The starting design is a 113-residue nanobody paired with a (2Fe-2S)-binding protein from a Bdellovibrionales bacterium. How it sits on that target is unclear, since the model cannot place it reliably. Everything said here about structures and binding comes from computation, with nothing measured.

Target: MSSTVKKPKEKPILFLPQEIEVKADSNSTLLEVALRHRVDLNHSCGGMGSCTTCRVFVLEGIESLGPRSELELERAEERYFADNERLSCQIAALPGLVVRIPSSSTS

Starting design: DVQLQASGGGSVQAGGSLRLSCVASQNISIFDAMGWYRQVPGSQRERVALILRSRTLYAGSVEGRFTISRDNAKNSIYLQMNNLKPEDSAVYYCRAGTETGYWGQGTQVTVSS

Predicted structure:
């Protein structure tokens, strides 16, 4: 039995500073959803070793994200991430997230 | 770092009004988002109002009754709360959103019947 019944409208994800609202998609990473909706989010590293360029600050909704994965934790410890500093390629695009894209993307 | 000083809370009868103020220690034009949140004991903190560079957002329960505003010259944001109801009773916190969020101290709002 496929569920075709959905709850009322889920909260969108809000990207700052662009003020772009996008539909959540828990089956995708936050980075994938951002790129799909043409949100300007750094990912110029293109790969595994430089995924820290896709970092975001979670201003709202961090409680629903759960703990960092092993890979994300390793990067967070190396770079001394704040508690709300997450890698958008490692977290799900959950409803109600408010995230800020770092302003230091000067490449 | 940024310090936020919230004030303007107090006790008021239902139907009354209050205006909350939040003064920042630095130029608020640097923030992409500032806002007001509220919390009753035993519950999670909820967003009441958010002011962005180009728009404002409100919780559905306060829309039409509360108005957030910003005064860059005074490094302040305000929350005008009209037609207050007992369910609006909470500790109200201001927040400024950058890479790390900054929280003000809470100010108690109590609305009696």
């Amino acid at each position: 039995m496929s569920s075709t019944v959905k709850k009322p409208k889920e909260k969108p994800i809000l990207f700052l500073p662009q003020e772009i609202e996008v539909k959540a998609d828990s089956n995708s990473t936050l980075l994938e959803v951002a790129l799909r909706h043409r949100v300007d989010l750094n990912h110029s590293c293109g790969g595994m070793g430089s995924c820290t360029t896709c970092r975001v600050f979670v201003l709202e909704g961090i409680e629903s994200l759960g703990p960092r994965s092993e890979l994300e934790l390793e990067r967070a410890e190396e770079r001394y991430f704040a508690d709300n500093e997450r890698l958008s390629c490692q977290i799900a695009a959950l409803p109600g997230l408010v995230v800020r894209i770092p302003s230091s993307s000067t490449s | 770092d940024v310090q936020l000083q919230a004030s303007g809370g107090g006790s008021v009868q239902a139907g009354g009004s209050l205006r909350l103020s939040c003064v920042a220690s630095q130029n608020i034009s640097i923030f992409d988002a500032m806002g007001w949140y509220r919390q009753v004991p035993g519950s999670q903190r909820e967003r009441v109002a958010l002011i962005l560079r180009s728009r404002t957002l409100y919780a559905g329960s306060v829309e039409g009754r509360f108005t957030i505003s910003r005064d860059n010259a005074k490094n302040s944001i305000y929350l005008q709360m009209n037609n207050l109801k007992p369910e609006d009773s909470a500790v109200y916190y201001c927040r400024a959103g950058t890479e790390t969020g900054y929280w003000g101290q809470g100010t108690q709002v109590t609305v009696s019947s």

Residues are numbered sequentially along each chain, without an antibody numbering scheme. Each step mutates the working design, the best nanobody so far, and is compared with it.

## Step 1: L50H and G101I

For the L50H and G101I variant, predicted affinity falls. The mutations make a CDR2 side chain more polar and add bulk at a flexible CDR3 glycine. Neither version has a dependable pose, so contacts cannot explain the decline.

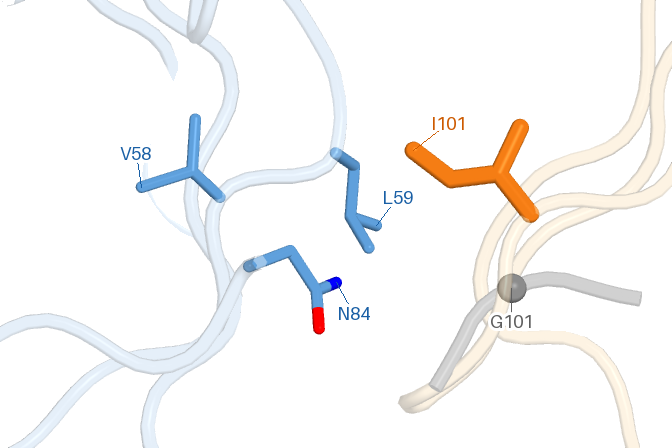
G101I is shown with target Val58, Leu59 and Asn84, with the old side chain gray, the new one orange and target residues blue. The close-ups each come from a single predicted structure, whose polar contacts are dashed; the discussion ignores those that don't recur across predictions.

## Step 2: R53G and L57N

R53G and L57N together hurt predicted binding. CDR2 gives up a positive charge and a hydrophobic side chain, but with the placement still uncertain, neither loss can be tied to the target.

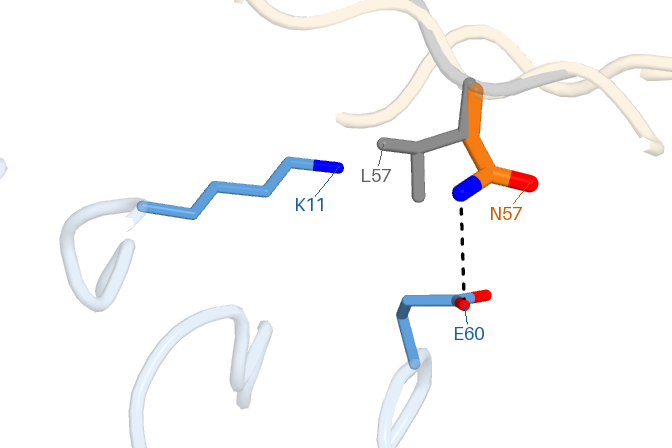
L57N is shown with target Lys11 and Glu60, the old binder laid onto the new pose.

## Step 3: D32N and R55H

The pair D32N and R55H is a predicted loss for binding. It removes a negative charge from CDR1 and replaces a CDR2 arginine with a shorter, mostly neutral ring. The pose remains unresolved, and the starting design stays.

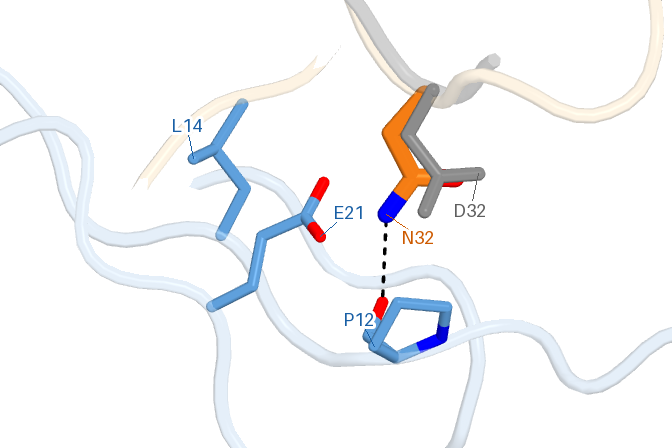
D32N is shown with target Pro12, Leu14 and Glu21, the old binder laid onto the new pose.

## Step 4: T98S

With T98S, modelled binding improves, and the mutation enters the working design. The nanobody now has a credible pose, in which its CDR3 Ser98 rests against target Leu59 and Arg100 and hydrogen-bonds to the latter.

Serine keeps threonine's hydroxyl but lacks its methyl group, which may let the loop fit more easily. Without a reliable earlier pose, that remains an inference.

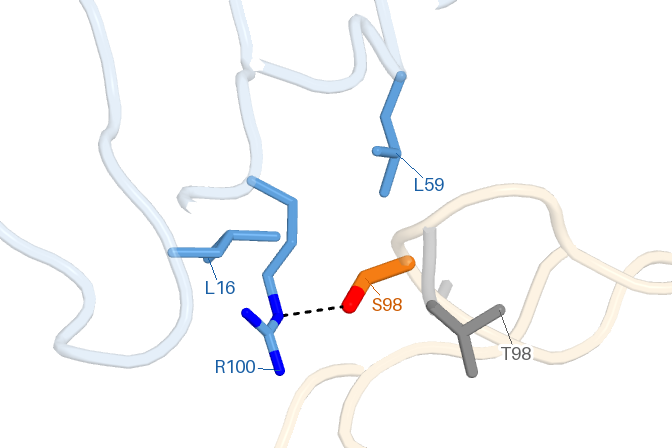
T98S is shown with target Leu16, Leu59 and Arg100.

## Step 5: D32Y and T100R

Given D32Y and T100R, the model expects greatly diminished binding. In the working design, binder Asp32 forms a salt bridge with target Arg100, and binder Thr100 lies against target Phe57. The variant has no settled pose. Removing an acid while adding a positive charge plausibly suits this arginine-bearing patch poorly, though either mutation could be responsible.

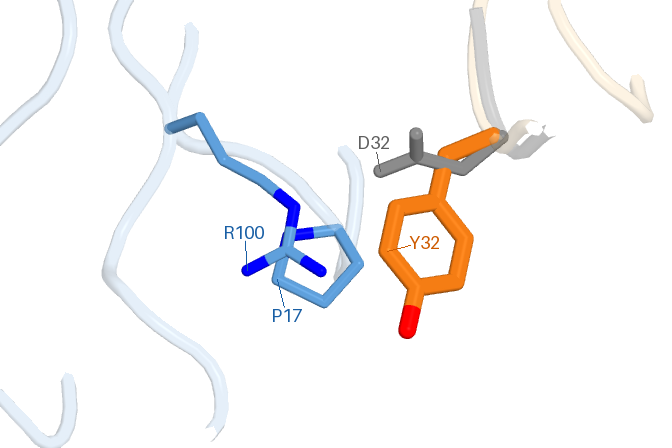
D32Y is shown with target Pro17 and Arg100, the variant laid onto the earlier pose.

## Step 6: E99H

The predicted effect of E99H is strongly negative. Binder Glu99, in CDR3, lies against target Phe57 and Arg100 and forms a salt bridge with that arginine. It also hydrogen-bonds through its own backbone to target Asn84, and to the backbone of target Ser103. With histidine the pose becomes unreliable, perhaps because this side chain cannot span the same partners.

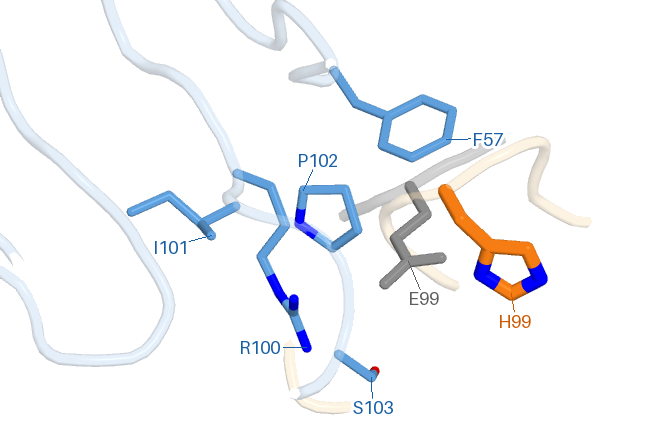
E99H is shown with target Phe57, Arg100, Ile101, Pro102 and Ser103.

## Step 7: S54R and E99Y

For the S54R and E99Y variant, predicted affinity rises, and both mutations are carried forward. In CDR2, Arg54 keeps the backbone hydrogen bond to target Glu19. It trades serine's other bond to Glu19 for packing against that residue and a hydrogen bond to the target's Gln18 backbone.

Binder Tyr99 keeps glutamate's partners, exchanges the salt bridge for a hydrogen bond to target Arg100, and adds packing on target Pro102. A negative charge is therefore dispensable here, at least alongside Arg54. Tyrosine may offer reach and packing surface that histidine lacks, but the credit cannot be divided between the mutations.

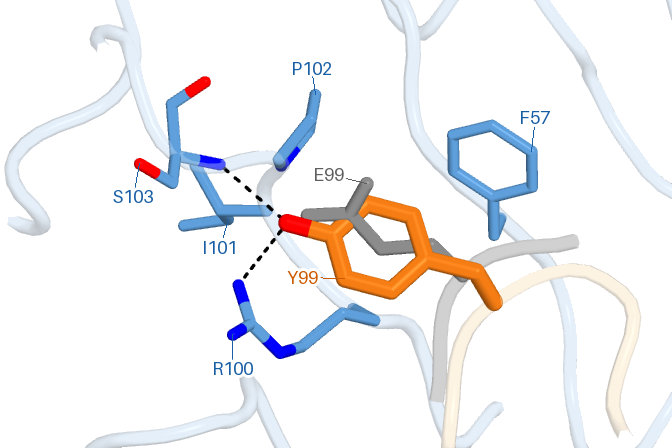
E99Y is shown with target Phe57, Arg100, Ile101, Pro102 and Ser103.

## Step 8: D32T and R55L

D32T and R55L hurt computed binding badly. Binder Arg55 lies across target Leu14, Glu19 and Glu21, forming salt bridges with both glutamates and a hydrogen bond to the Glu19 backbone. Leucine cannot make those bridges, nor can threonine replace Asp32's bridge to target Arg100. The model can no longer place the nanobody, and either change could be the cause.

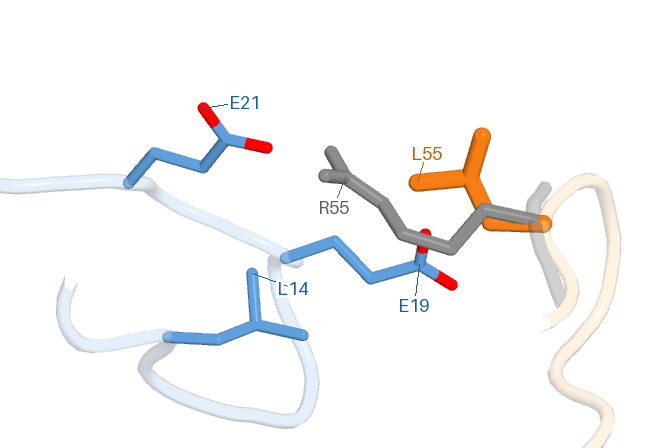
R55L is shown with target Leu14, Glu19 and Glu21, the variant laid onto the earlier pose.

## Step 9: L52R and L57G

Together, L52R and L57G are a large predicted loss. In CDR2, Leu52 nestles against target Leu16 and Glu19, while Leu57 only grazes target Leu14 and Val98. The variant lacks a trustworthy pose. Putting a charge against a target leucine may be costly, and glycine may loosen the loop, but these effects are not separated.

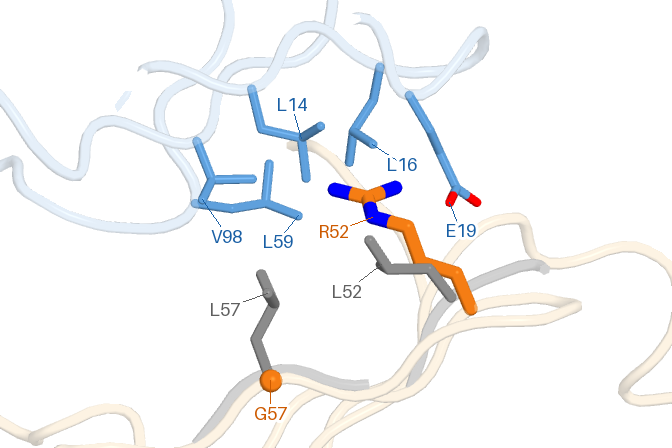
L52R and L57G are shown with target Leu14, Leu16, Glu19, Leu59 and Val98, the variant laid onto the earlier pose.

## Step 10: L52V

With L52V, predicted binding worsens sharply, and the pose is no longer dependable. Valine is still hydrophobic, but it is shorter and branches closer to the backbone. It probably cannot reproduce leucine's fit against target Leu16 and Glu19, suggesting that shape matters as well as hydrophobicity.

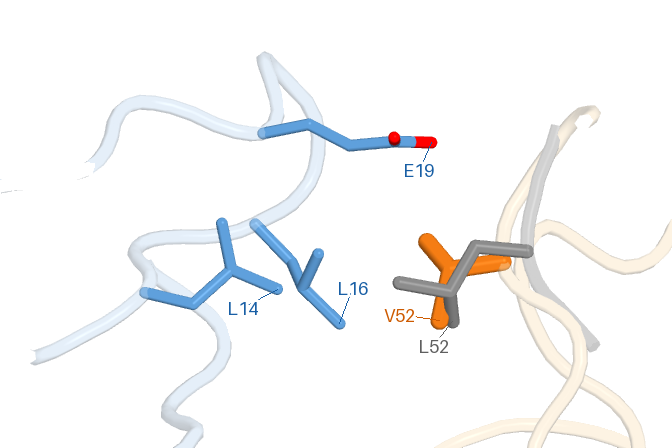
L52V is shown with target Leu14, Leu16 and Glu19, the variant laid onto the earlier pose.

## Step 11: R55Y

Given R55Y, the model expects much weaker binding and finds no convincing placement. Tyrosine gives up the salt bridges to target Glu19 and Glu21 while keeping considerable bulk. As with leucine, a sizeable neutral side chain may fit poorly beside these acids.

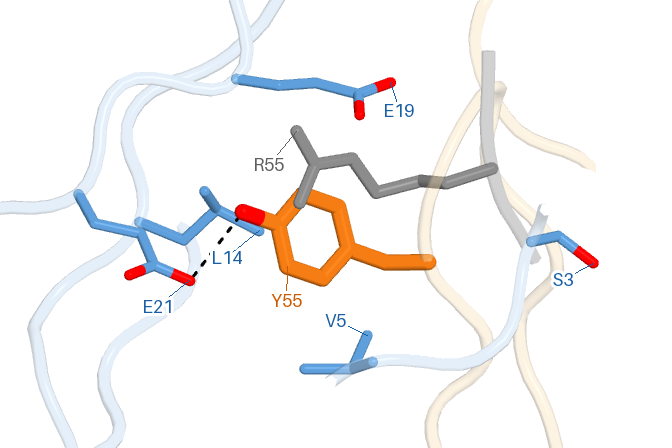
R55Y is shown with target Ser3, Val5, Leu14, Glu19 and Glu21.

## Step 12: R95K

The effect of R95K on modelled binding is strongly negative. Binder Arg95, in CDR3, only brushes target Leu59 and Asn84, yet lysine leaves the pose uncertain despite keeping the charge. Such light contacts do not explain the result, though arginine's broader hydrogen-bonding group might help organize the loop.

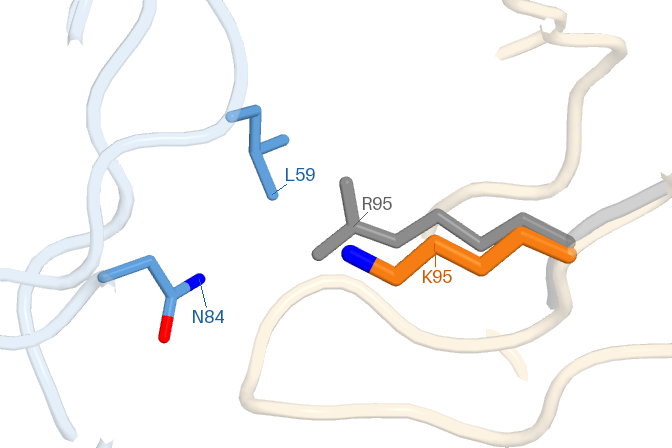
R95K is shown with target Leu59 and Asn84.

## Step 13: L57F

For the L57F variant, predicted affinity falls steeply. Binder Leu57 has only glancing contact with target Leu14 and Val98, so a larger side chain might seem able to fill the gap. Instead the pose becomes unreliable. The ring may be the wrong shape, but the contacts offer no clear answer.

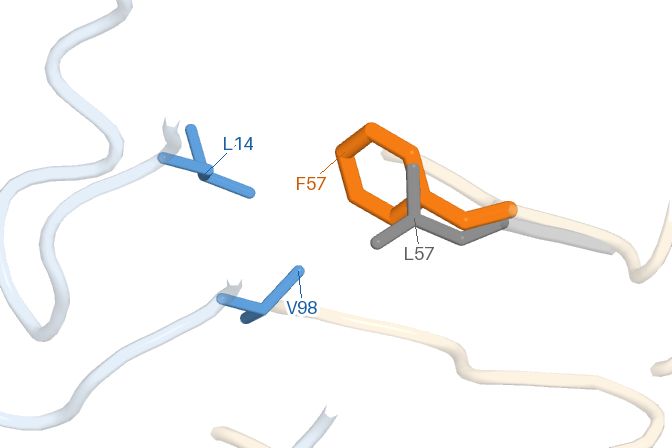
L57F is shown with target Leu14 and Val98, the variant laid onto the earlier pose.

## Step 14: L52H

L52H greatly hurts predicted binding. A flat, polar ring replaces the leucine resting on target Leu16 and Glu19, and no dependable pose remains. Taken with the valine and arginine variants, this suggests that the site needs both leucine's shape and its nonpolar surface.

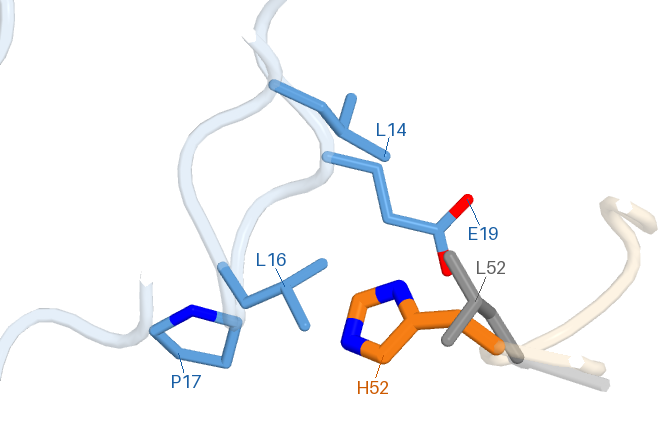
L52H is shown with target Leu14, Leu16, Pro17 and Glu19, the variant laid onto the earlier pose.

## Step 15: R55G

R55G is a large predicted gain and joins the working design. Arginine's packing and both salt bridges disappear, leaving a hydrogen bond from the Gly55 backbone to target Glu19.

Contacts shift elsewhere too. The binder's framework Tyr37 now packs against and hydrogen-bonds to target Glu60, and binder Leu52 reaches target Leu14. Binder Ser98 loses its contacts with target Leu59 and Arg100.

Removing the side chain may give CDR2 the room or flexibility to let the nanobody settle differently. Histidine, leucine and tyrosine would all retain bulk, while arginine perhaps partly offsets its own through salt bridges. A residue with many contacts can still stand in the way of a better arrangement.

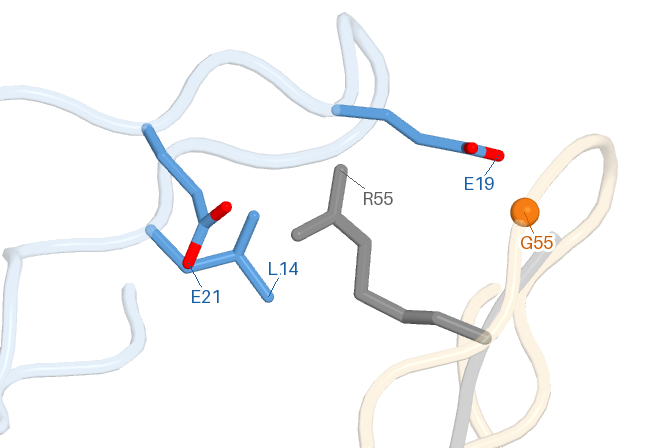
R55G is shown with target Leu14, Glu19 and Glu21.

## Step 16: I30R

With I30R, predicted binding holds about level. Neither isoleucine nor arginine makes lasting contact with the target from this CDR1 position, which probably explains the indifference. The mutation is not kept.

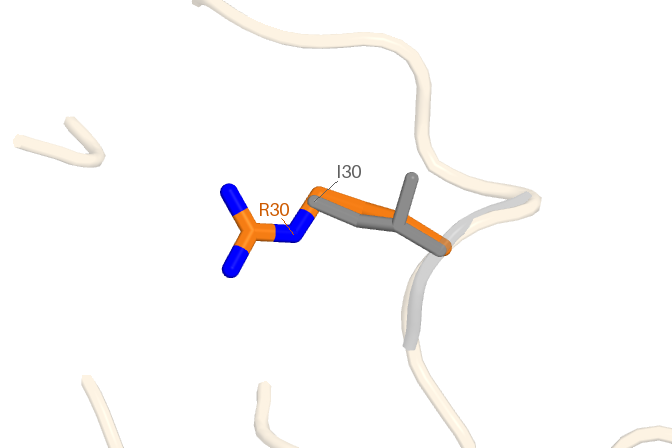
I30R is shown with no target residue close enough to draw.

## What this target wants

The best design is the one from step 15, carrying S54R, R55G, T98S and E99Y. Its predicted binding is far better than the start's, although its interface is modelled with only moderate confidence.

Final design: DVQLQASGGGSVQAGGSLRLSCVASQNISIFDAMGWYRQVPGSQRERVALILRRGTLYAGSVEGRFTISRDNAKNSIYLQMNNLKPEDSAVYYCRAGSYTGYWGQGTQVTVSS

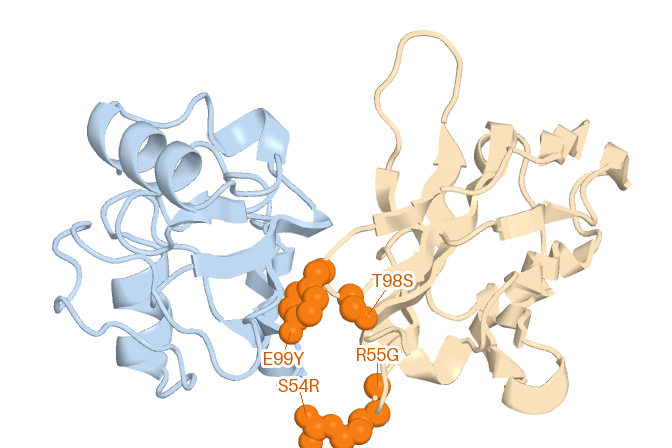
The final complex is shown with the target pale blue, the binder pale orange and the side chains that differ from the start as orange spheres.

In CDR2, the predictions favor leucine at 52, against target Leu14, Leu16 and Glu19, and glycine at 55. The backbones of binder Arg53, Arg54 and Gly55 all hydrogen-bond to target Glu19, with Arg54 also reaching the target's Gln18 backbone. Leucine remains preferred at 57, now resting on target Glu21.

Around target Arg100, they favor an acidic partner at binder position 32 and tyrosine at 99, which also covers target Phe57 and Pro102. Neither choice is tested in isolation. Serine is preferred to threonine at 98, although its direct contacts do not persist.

Binder Arg95 hydrogen-bonds to the target's Leu59 backbone. Framework Tyr37 and Arg47, neither of them varied, engage target Glu60 through a hydrogen bond and a salt bridge respectively, though Arg47 also sits near the like charge of target Lys11.

The predictions argue against bulky neutral residues at binder position 55, shorter or polar ones at 52, phenylalanine at 57 and histidine at 99. They also disfavor lysine at 95, so even a swap that preserves charge should not be assumed safe.